A minibinder against a GHKL domain-containing protein

The target is a GHKL domain-containing protein from Bacillota.

Target sequence: MEAQNKGIGISVEIDEPVRDLFIEVLDFITFLSILCDNAIEASLESEDPQLTLAMLQETNSLILIVENSTKAEKIDLARIFEKDYSSKGEGRGLGLYKIQQLLEKYPKTTVSTKSSNYRFTQSLTFWKE

Starting binder sequence: MSVFPFSSDRYRFEVVVDDGKIVVALYSKDDEGVPELEFDFPDDPDAEEILERLRRLFRRLFR

Predicted complex (target, then binder):
Amino acid sequence: MEAQNKGIGISVEIDEPVRDLFIEVLDFITFLSILCDNAIEASLESEDPQLTLAMLQETNSLILIVENSTKAEKIDLARIFEKDYSSKGEGRGLGLYKIQQLLEKYPKTTVSTKSSNYRFTQSLTFWKE
Amino acid sequence: MSVFPFSSDRYRFEVVVDDGKIVVALYSKDDEGVPELEFDFPDDPDAEEILERLRRLFRRLFR
């Protein structure tokens, strides 16, 4: 009821209805949960917290995009991965270890990460097959 | 058939059990005729975990 009510500016961008995930539902929700949790935590460190969730349904793929505002203009992606890997993914860190485990189950899934201009963006593409 | 809705200012999240399947749909309150996101899964032992995770995620994202 206090500072917690100053939430994050959340935008959901789904232009075409999403009907096919191409991966197991539980795994999709796990991906989405980790990406959103990381985005929420990072955005709260910024001056004007923002989070965008986007999904783009194609005939043979689904693109999931989670973008958040960041305190720094650019984040060192190599350091983030090294920290999460060192903690062995026991519910600590950014959940990147769990993401890695899921990617072994879905080797065709492509991952794109960008950090610039006080924005951090992660995109996953799930493929029909 | 049962419905297990979650609602916020802009979105409504519905869960329907029908014919051995659980159907999940997310509607924008601006256009409740066509869901933004819709998928289904079997009503089996994993279903409760899926629904619990969806409920928690929805609450974090939409209030």
């Amino acid at each position: 009821m206090e500072a917690q009510n100053k939430g994050i500016g959340i935008s959901v961008e789904i232009d075409e209805p999403v009907r096919d995930l191409f991966i197991e539902v539980l795994d999709f929700i796990t991906f989405l949960s980790i990406l959103c949790d990381n985005a929420i935590e990072a955005s709260l460190e910024s001056e004007d917290p923002q989070l965008t969730l986007a999904m783009l349904q194609e005939t043979n793929s689904l693109i999931l995009i989670v973008e958040n505002s960041t305190k720094a203009e650019k984040i060192d992606l190599a350091r983030i991965f090294e920290k999460d890997y060192s903690s062995k993914g026991e519910g600590r860190g950014l959940g990147l270890y769990k993401i890695q485990q899921l990617l072994e189950k879905y080797p065709k899934t492509t991952v794109s990460t960008k950090s610039s201009n006080y924005r951090f963006t992660q995109s996953l593409t799930f493929w029909k097959e | 058939m049962s419905v297990f809705p979650f609602s916020s200012d802009r979105y409504r999240f519905e869960v329907v059990v029908d014919d051995g399947k659980i159907v999940v749909a997310l509607y924008s309150k601006d256009d409740e005729g066509v869901p933004e996101l819709e998928f289904d899964f079997p009503d089996d032992p994993d279903a409760e975990e899926i629904l619990e995770r969806l409920r928690r995620l929805f609450r974090r994202l939409f209030r």

All structures and binding effects here are computational predictions, not experimental measurements.

Phe39→Asn + Leu57→Gln + Leu61→Ile yields a binder predicted to grip the target far less firmly than the template (the best design so far, here the starting one). The mutant cannot be placed reliably. In the template, Phe39 rests on target Leu21 and Val25, Leu57 on target Leu32 and Cys36, and Leu61 on that same cysteine. Putting polar amides against these nonpolar groups is probably costly, though no single swap can be blamed.

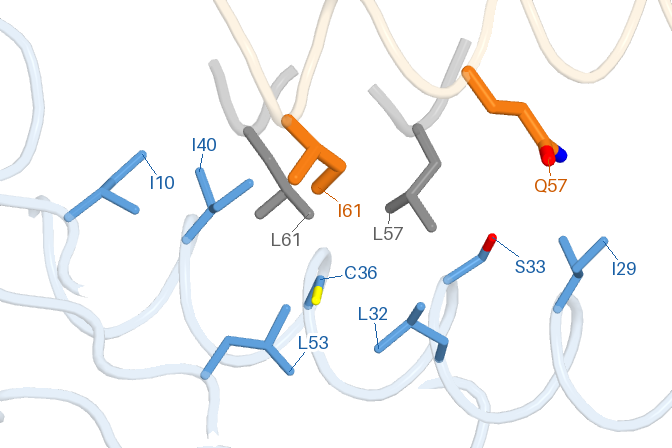
Leu61→Ile and Leu57→Gln, laid onto the template's pose near target Leu32 and Cys36, with old side chains gray, new ones orange and target residues blue. Only one of the repeated predictions is pictured each time, with dashes for its possible hydrogen bonds; a bond that most other predictions lack is treated as absent in the text.

Leu54→Phe appears essentially inconsequential for predicted binding, and the template stays. Both side chains lie against target Ile29 from the binder's helix. The flat ring apparently fits but offers little that leucine does not.

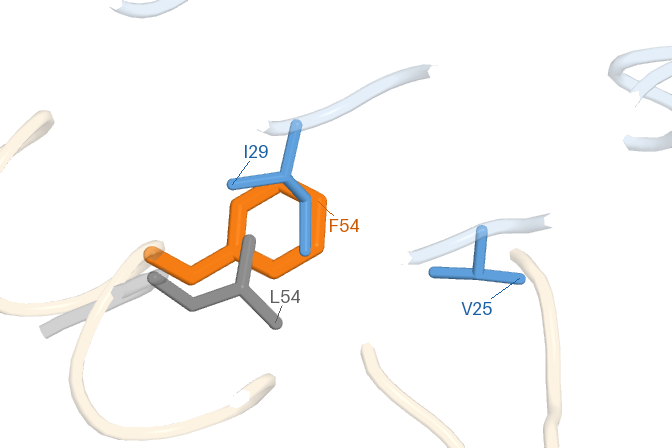
Leu54→Phe beside target Val25 and Ile29.

The Glu38→Met + Phe39→Ile + Leu54→Tyr change seems to hurt predicted binding and is dropped. No dependable pose emerges. Methionine cannot reproduce Glu38's salt bridge to target Arg19, isoleucine offers target Leu21 and Val25 less surface than Phe39, and tyrosine brings a hydroxyl toward target Ile29. Any of these could contribute.

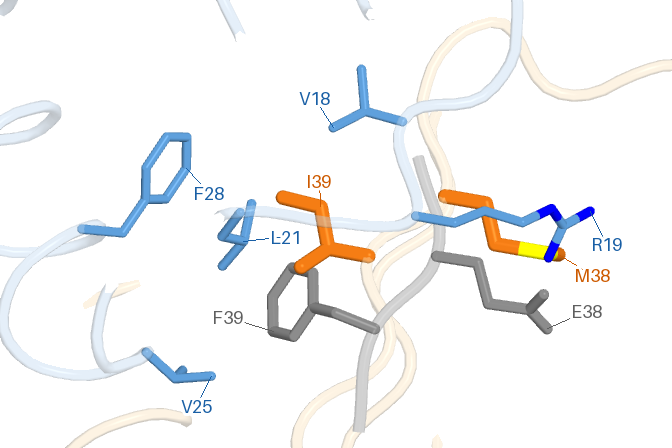
Glu38→Met and Phe39→Ile with target Arg19, Leu21 and Val25.

For the Tyr11→Arg + Phe41→Leu + Arg60→Glu mutant, the modelled interface binds about as well as the template's, which is retained. Position 11 trades target Val12 for a glancing touch on target Gln4, and position 41 lets go of target Val25. Glu60 replaces a salt bridge to target Asp37 with a like-charge approach, although it meets target Ile40. The binder shifts, bringing its Ile50 against target Val25 and Ile29, which may offset the losses.

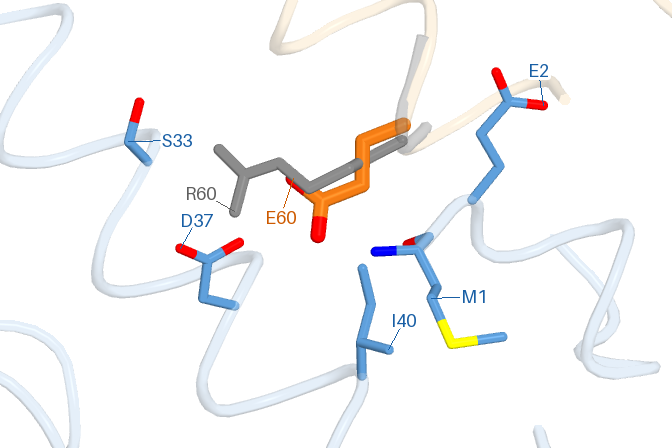
Arg60→Glu near target Ser33, Asp37 and Ile40.

Judged against the template, the Tyr11→Met + Leu37→Met + Glu38→Asp mutant's predicted hold is looser, and it is set aside. Its placement is uncertain. In the template, Tyr11 touches target Val12, Leu37 sits against target Val18 and Met55, and Glu38 pairs with target Arg19. Aspartate keeps the charge with less reach, and flexible methionines may fit less snugly, but these effects cannot be separated.

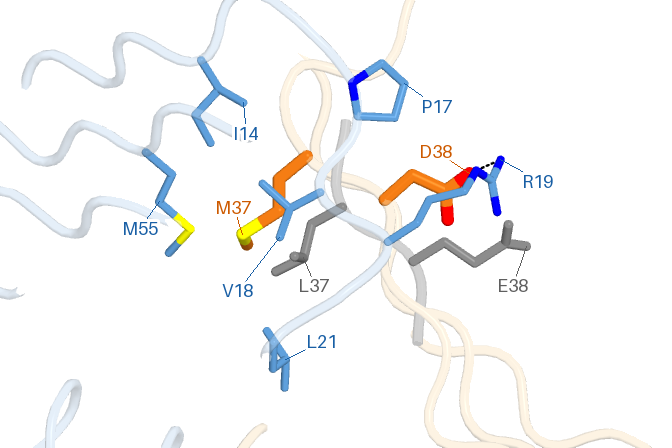
Glu38→Asp and Leu37→Met among target Val18, Arg19 and Met55.

The Glu49→Arg mutant is likely to bind about as well as the template and is not adopted. Glu49 leans on target Leu26, which arginine only grazes. Binder Arg53 also leaves that leucine, while binder Tyr11 gains a hydrogen bond to the backbone of target Val12. With a nonpolar neighbor, the sign of the charge at position 49 seems to matter little.

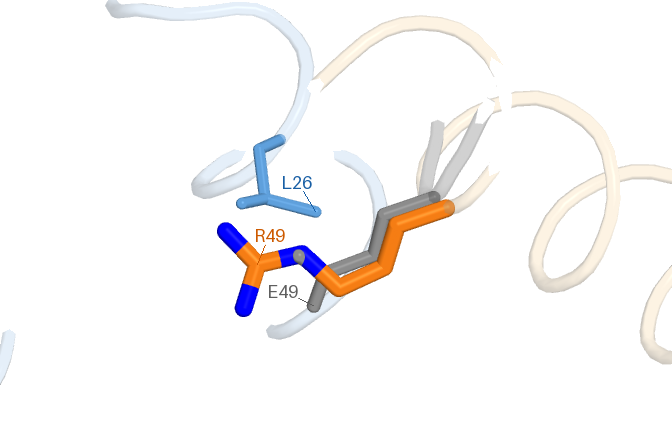
Glu49→Arg next to target Leu26.

Arg10→His + Glu36→Thr + Arg53→Glu yields a binder predicted to grip the target far more firmly, and it becomes the template. Position 10, in a loop, has no lasting target contact in either form. Thr36, a residue well suited to strands, preserves the contact with target Ile14 and the backbone hydrogen bond to target Val18. Glu53 lies against target Ile29, whereas arginine touched target Leu26 and hydrogen-bonded to target Thr30.

Elsewhere, binder Arg56 gains a hydrogen bond to target Ser33, Arg60 reaches target Ile40, and Phe62 meets target Ile14, although binder Pro35 and Glu38 lose some contact with target Arg19. The helix may be better seated, but credit belongs to the swaps as a group.

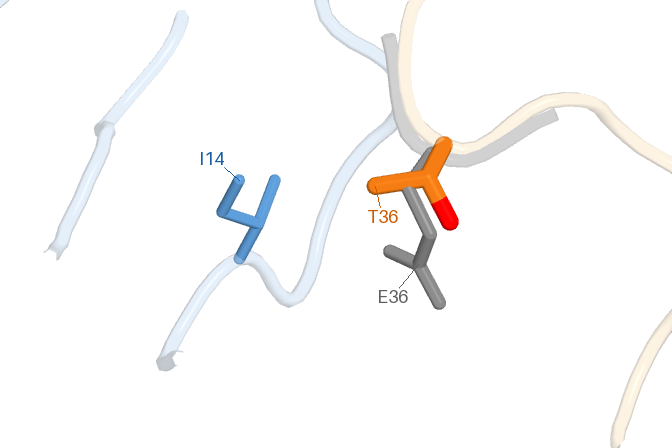
Glu36→Thr beside target Ile14.

Pro35→Ser appears strongly detrimental to predicted binding and is discarded. This loop proline only skims target Pro17 and Arg19, while serine touches target Ile14 and hydrogen-bonds to its backbone. However, binder Val34, Thr36 and Phe41 lose their side-chain contacts with target Pro17, Ile14 and Val25, respectively. Proline's rigid ring may help position the adjoining strand, a service the new hydrogen bond does not replace.

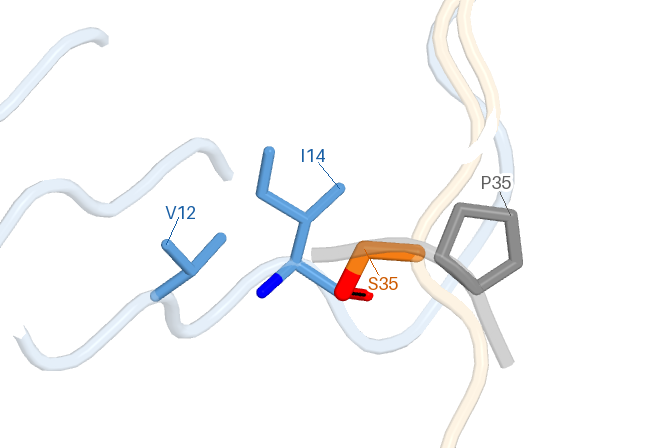
Pro35→Ser near target Val12 and Ile14, with the old binder laid onto the new pose.

The Pro45→Thr + Leu57→Val + Arg60→Lys change seems to hurt predicted binding greatly, so the template stands. Position 45 stays clear of the target. Val57 keeps target Leu32 and Ser33 and adds Cys36, while Lys60 preserves the contacts with target Asp37 and Ile40. Farther away, binder Val34, Thr36 and Glu53 slip off target Pro17, Ile14 and Ile29, as other contacts form. The local contacts do not explain the decline.

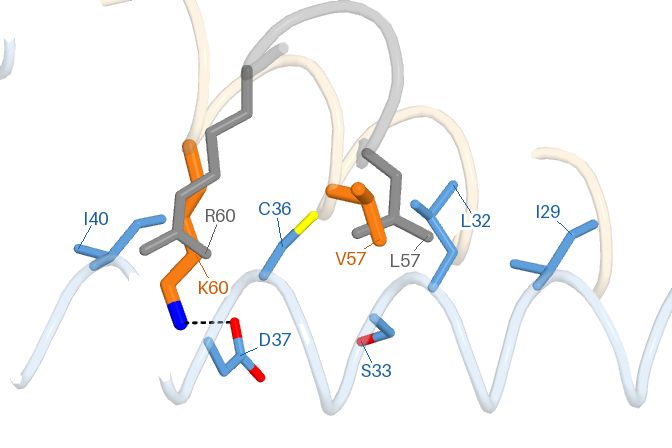
Leu57→Val and Arg60→Lys with target Leu32, Ser33, Cys36 and Asp37.

For the Val34→Glu + Pro35→Arg + Thr36→Trp mutant, the modelled interface binds far worse, and none of the swaps is kept. Glu34 abandons target Pro17, which Arg35 merely brushes. Trp36 meets target Val12 instead of Ile14, and its backbone no longer pairs with target Val18. The binder moves, and its Arg60 finds a salt bridge to target Glu41. Added charge and bulk probably unseat the loop and the start of the strand.

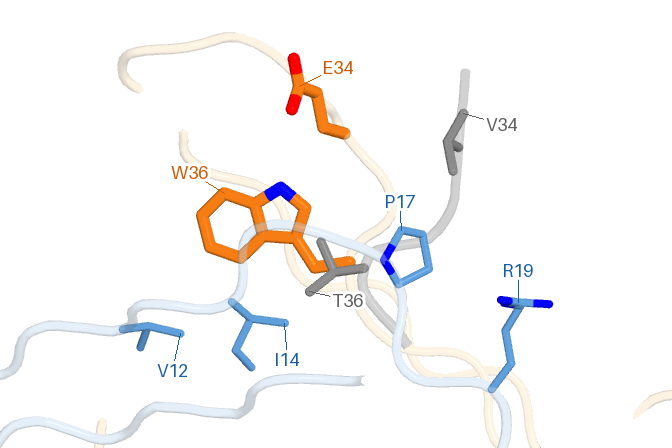
Thr36→Trp and Val34→Glu among target Val12, Ile14 and Pro17.

Judged against the template, the Val34→Ser + Pro35→Gln + Phe39→Arg mutant's predicted hold is far looser, and it goes no further. No convincing complex results. The swaps remove the valine resting on target Pro17, free the loop from proline's constraint, and put a charge where Phe39 covers target Leu21 and Val25. Each is a plausible liability.

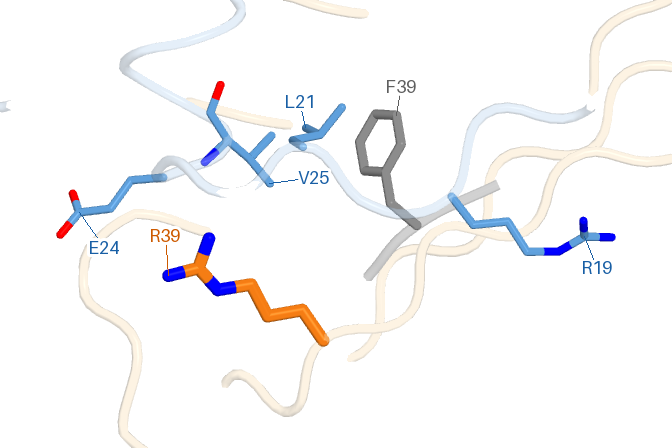
Phe39→Arg, laid onto the template's pose near target Arg19, Leu21 and Val25.

The Leu54→Trp mutant is likely to bind far less avidly than the template and is passed over. Leucine nestles against target Ile29, but with tryptophan the binding arrangement is unresolved. Since phenylalanine was tolerated in the starting design, the larger double ring probably exceeds the available room.

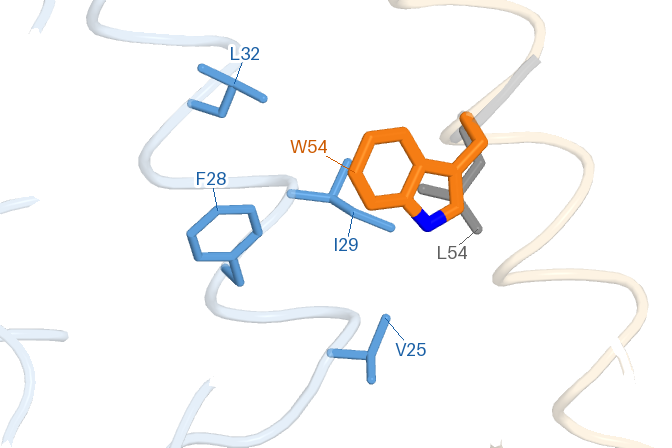
Leu54→Trp amid target Val25, Phe28, Ile29 and Leu32.

Leu57→Val yields a binder predicted to grip the target more firmly, and it becomes the template. Valine retains target Leu32 and Ser33 and adds Ile29, although binder Arg60 leaves target Ile40. The shorter nonpolar side chain may let the binder's helix settle more snugly. This suggests that the earlier setback involving Val57 came from its companion swaps, or from the combination.

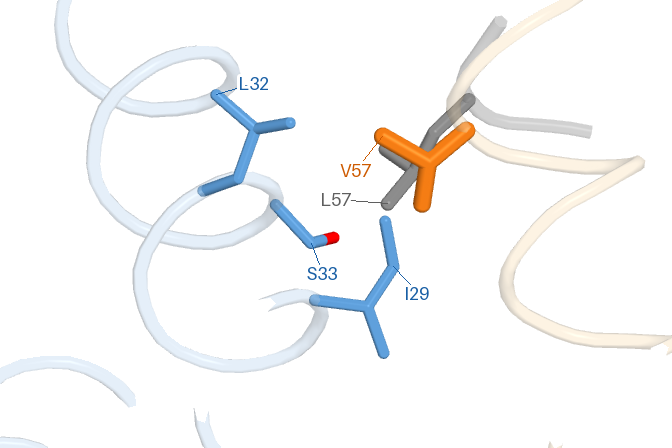
Leu57→Val against target Ile29, Leu32 and Ser33.

Ser8→Ala + Ile22→Gly + Leu54→Phe appears highly detrimental to predicted binding and is not carried forward. Positions 8 and 22 make no steady contact with the target. Position 54 moves from target Val25 and Ile29 to Ile29 and Leu32, and in the altered pose binder Glu38 loses its bonds to target Val18 and Arg19. Phe54 alone was harmless in the starting design, so glycine may be weakening a binder strand, or the ring may suit this template less well.

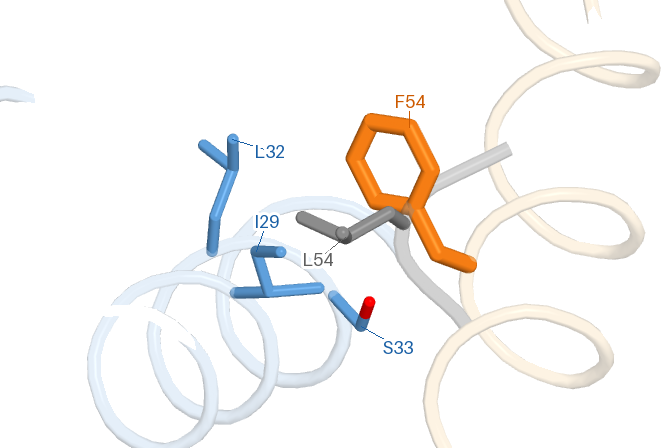
Leu54→Phe near target Ile29, Leu32 and Ser33, with the old binder laid onto the new pose.

The Tyr11→His change seems to hurt predicted binding badly, and tyrosine stays. Histidine sits more fully against target Val12, which tyrosine now only grazes. Yet the binder's tail loosens: Phe62 leaves target Leu53, and Arg63 loses target Ile10 and its hydrogen bond to the backbone of target Ile8. The cost may be indirect and dependent on context, since Arg11 was tolerated in an earlier combination.

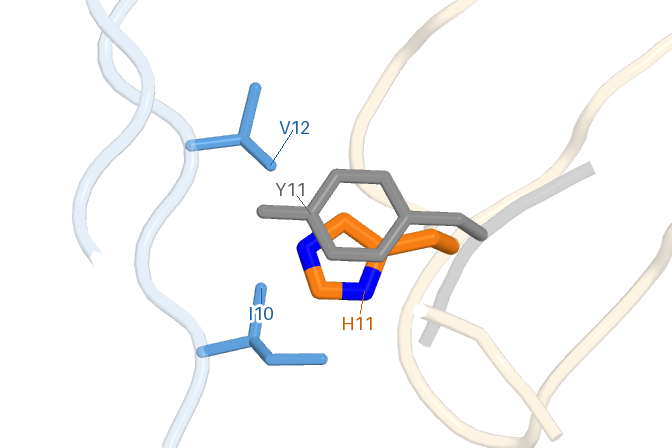
Tyr11→His by target Ile10 and Val12, with the old binder laid onto the new pose.

For the Leu37→Ser + Arg60→Val + Arg63→Met mutant, the modelled interface binds far worse, leaving the template in place. The pose cannot be trusted. Serine is small and polar for Leu37's berth against target Val18 and Met55, valine cannot form a salt bridge to target Asp37, and methionine lacks the hydrogen-bonding groups of Arg63, which lies by target Ile8 and Ile10. Their separate costs are unknown.

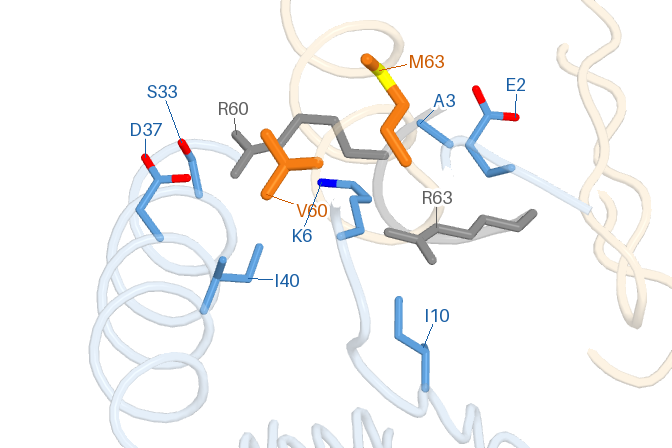
Arg60→Val and Arg63→Met with target Ile10, Asp37 and Ile40.

Judged against the template, the Val34→Thr mutant's predicted hold is far looser, so valine remains. The two residues have nearly the same shape, and both touch target Pro17. Nevertheless the binder repositions, its Glu38 parting from target Val18 and Arg19 and its Ile50 from target Val25. A hydroxyl in place of a methyl may suit the nonpolar proline ring poorly, consistent with the other polar replacements here.

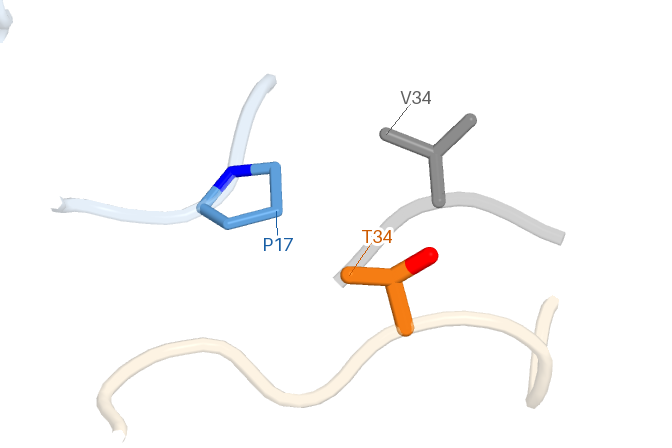
Val34→Thr beside target Pro17.

The Arg60→Lys mutant is likely to bind far less avidly than the template and is not taken up. Lysine keeps the salt bridge to target Asp37 and adds target Ile40. But the pose changes: binder Arg56 also engages that aspartate, Thr36 loses its backbone bond to target Val18, and Leu61 leaves target Leu32. Because an earlier combination tolerated Glu60, charge alone is an unlikely explanation; arginine's geometry may suit this particular template.

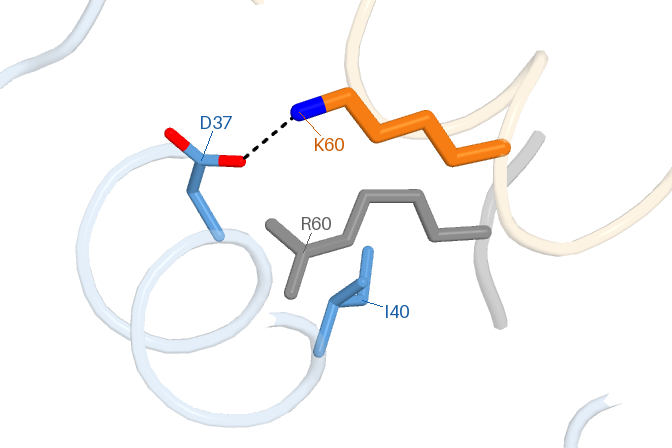
Arg60→Lys near target Asp37 and Ile40, with the old binder laid onto the new pose.

Phe39→Gln yields a binder predicted to grip the target far less firmly, and phenylalanine is retained. Glutamine still reaches target Leu21 and Val25, but the binder slides, its Leu37 leaving target Met55 and its Glu38 losing target Val18 and Arg19. An amide is probably a poor substitute for a broad nonpolar ring, and every mutant lacking this ring fares worse than its template.

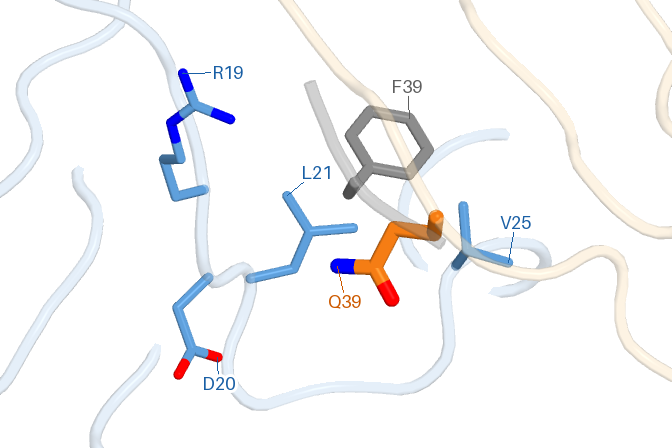
Phe39→Gln among target Arg19, Leu21 and Val25.

The best design carries Arg10→His + Glu36→Thr + Arg53→Glu + Leu57→Val. It is predicted to bind far better than the starting design, with a confidently modelled interface.

Final binder sequence: MSVFPFSSDHYRFEVVVDDGKIVVALYSKDDEGVPTLEFDFPDDPDAEEILEELRRVFRRLFR

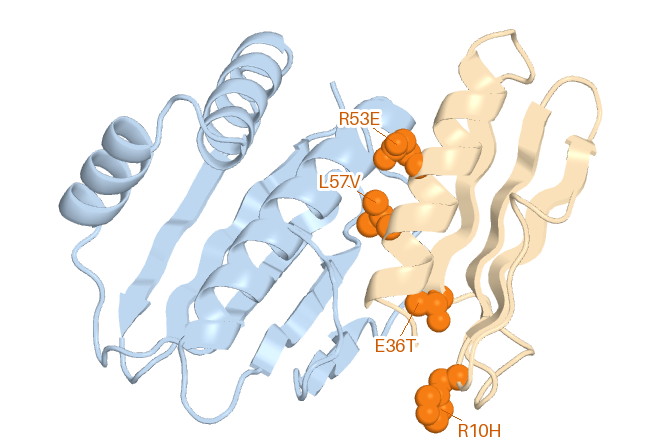
The whole final complex, with the target pale blue, the binder pale orange and side chains that differ from the start as orange spheres.

The predictions favor a binder that covers this target's nonpolar surface with a strand and a helix. On the strand, Thr36 and Glu38 pair their backbones with target Val18, and Glu38's acid group meets target Arg19. Leu37 supplies a nonpolar side chain for target Val18 and Met55, and Phe39 an aromatic ring for target Leu21 and Val25, with Phe41 alongside. The preceding loop does best with nonpolar Val34, against target Pro17, and rigid Pro35.

On the helix, the predictions favor modest aliphatic side chains: Ile50, Leu54, Val57 and Leu61 follow the target from Val25 through Ile29 and Leu32 to Cys36, joined by Phe58 and Glu53 at Ile29. Binder Arg56 and Arg60 serve the target's polar Ser33 and Asp37. In the tail, Phe62 covers target Val12, Ile14 and Leu53, and Arg63 reaches the backbone of target Ile8, though these roles are not tested singly.

The predictions disfavor polar residues at binder positions 34 and 39, serine at 35, tryptophan at 54, histidine at 11 and lysine at 60. A swap that preserves or adds a local contact can still lower predicted binding when contacts elsewhere give way.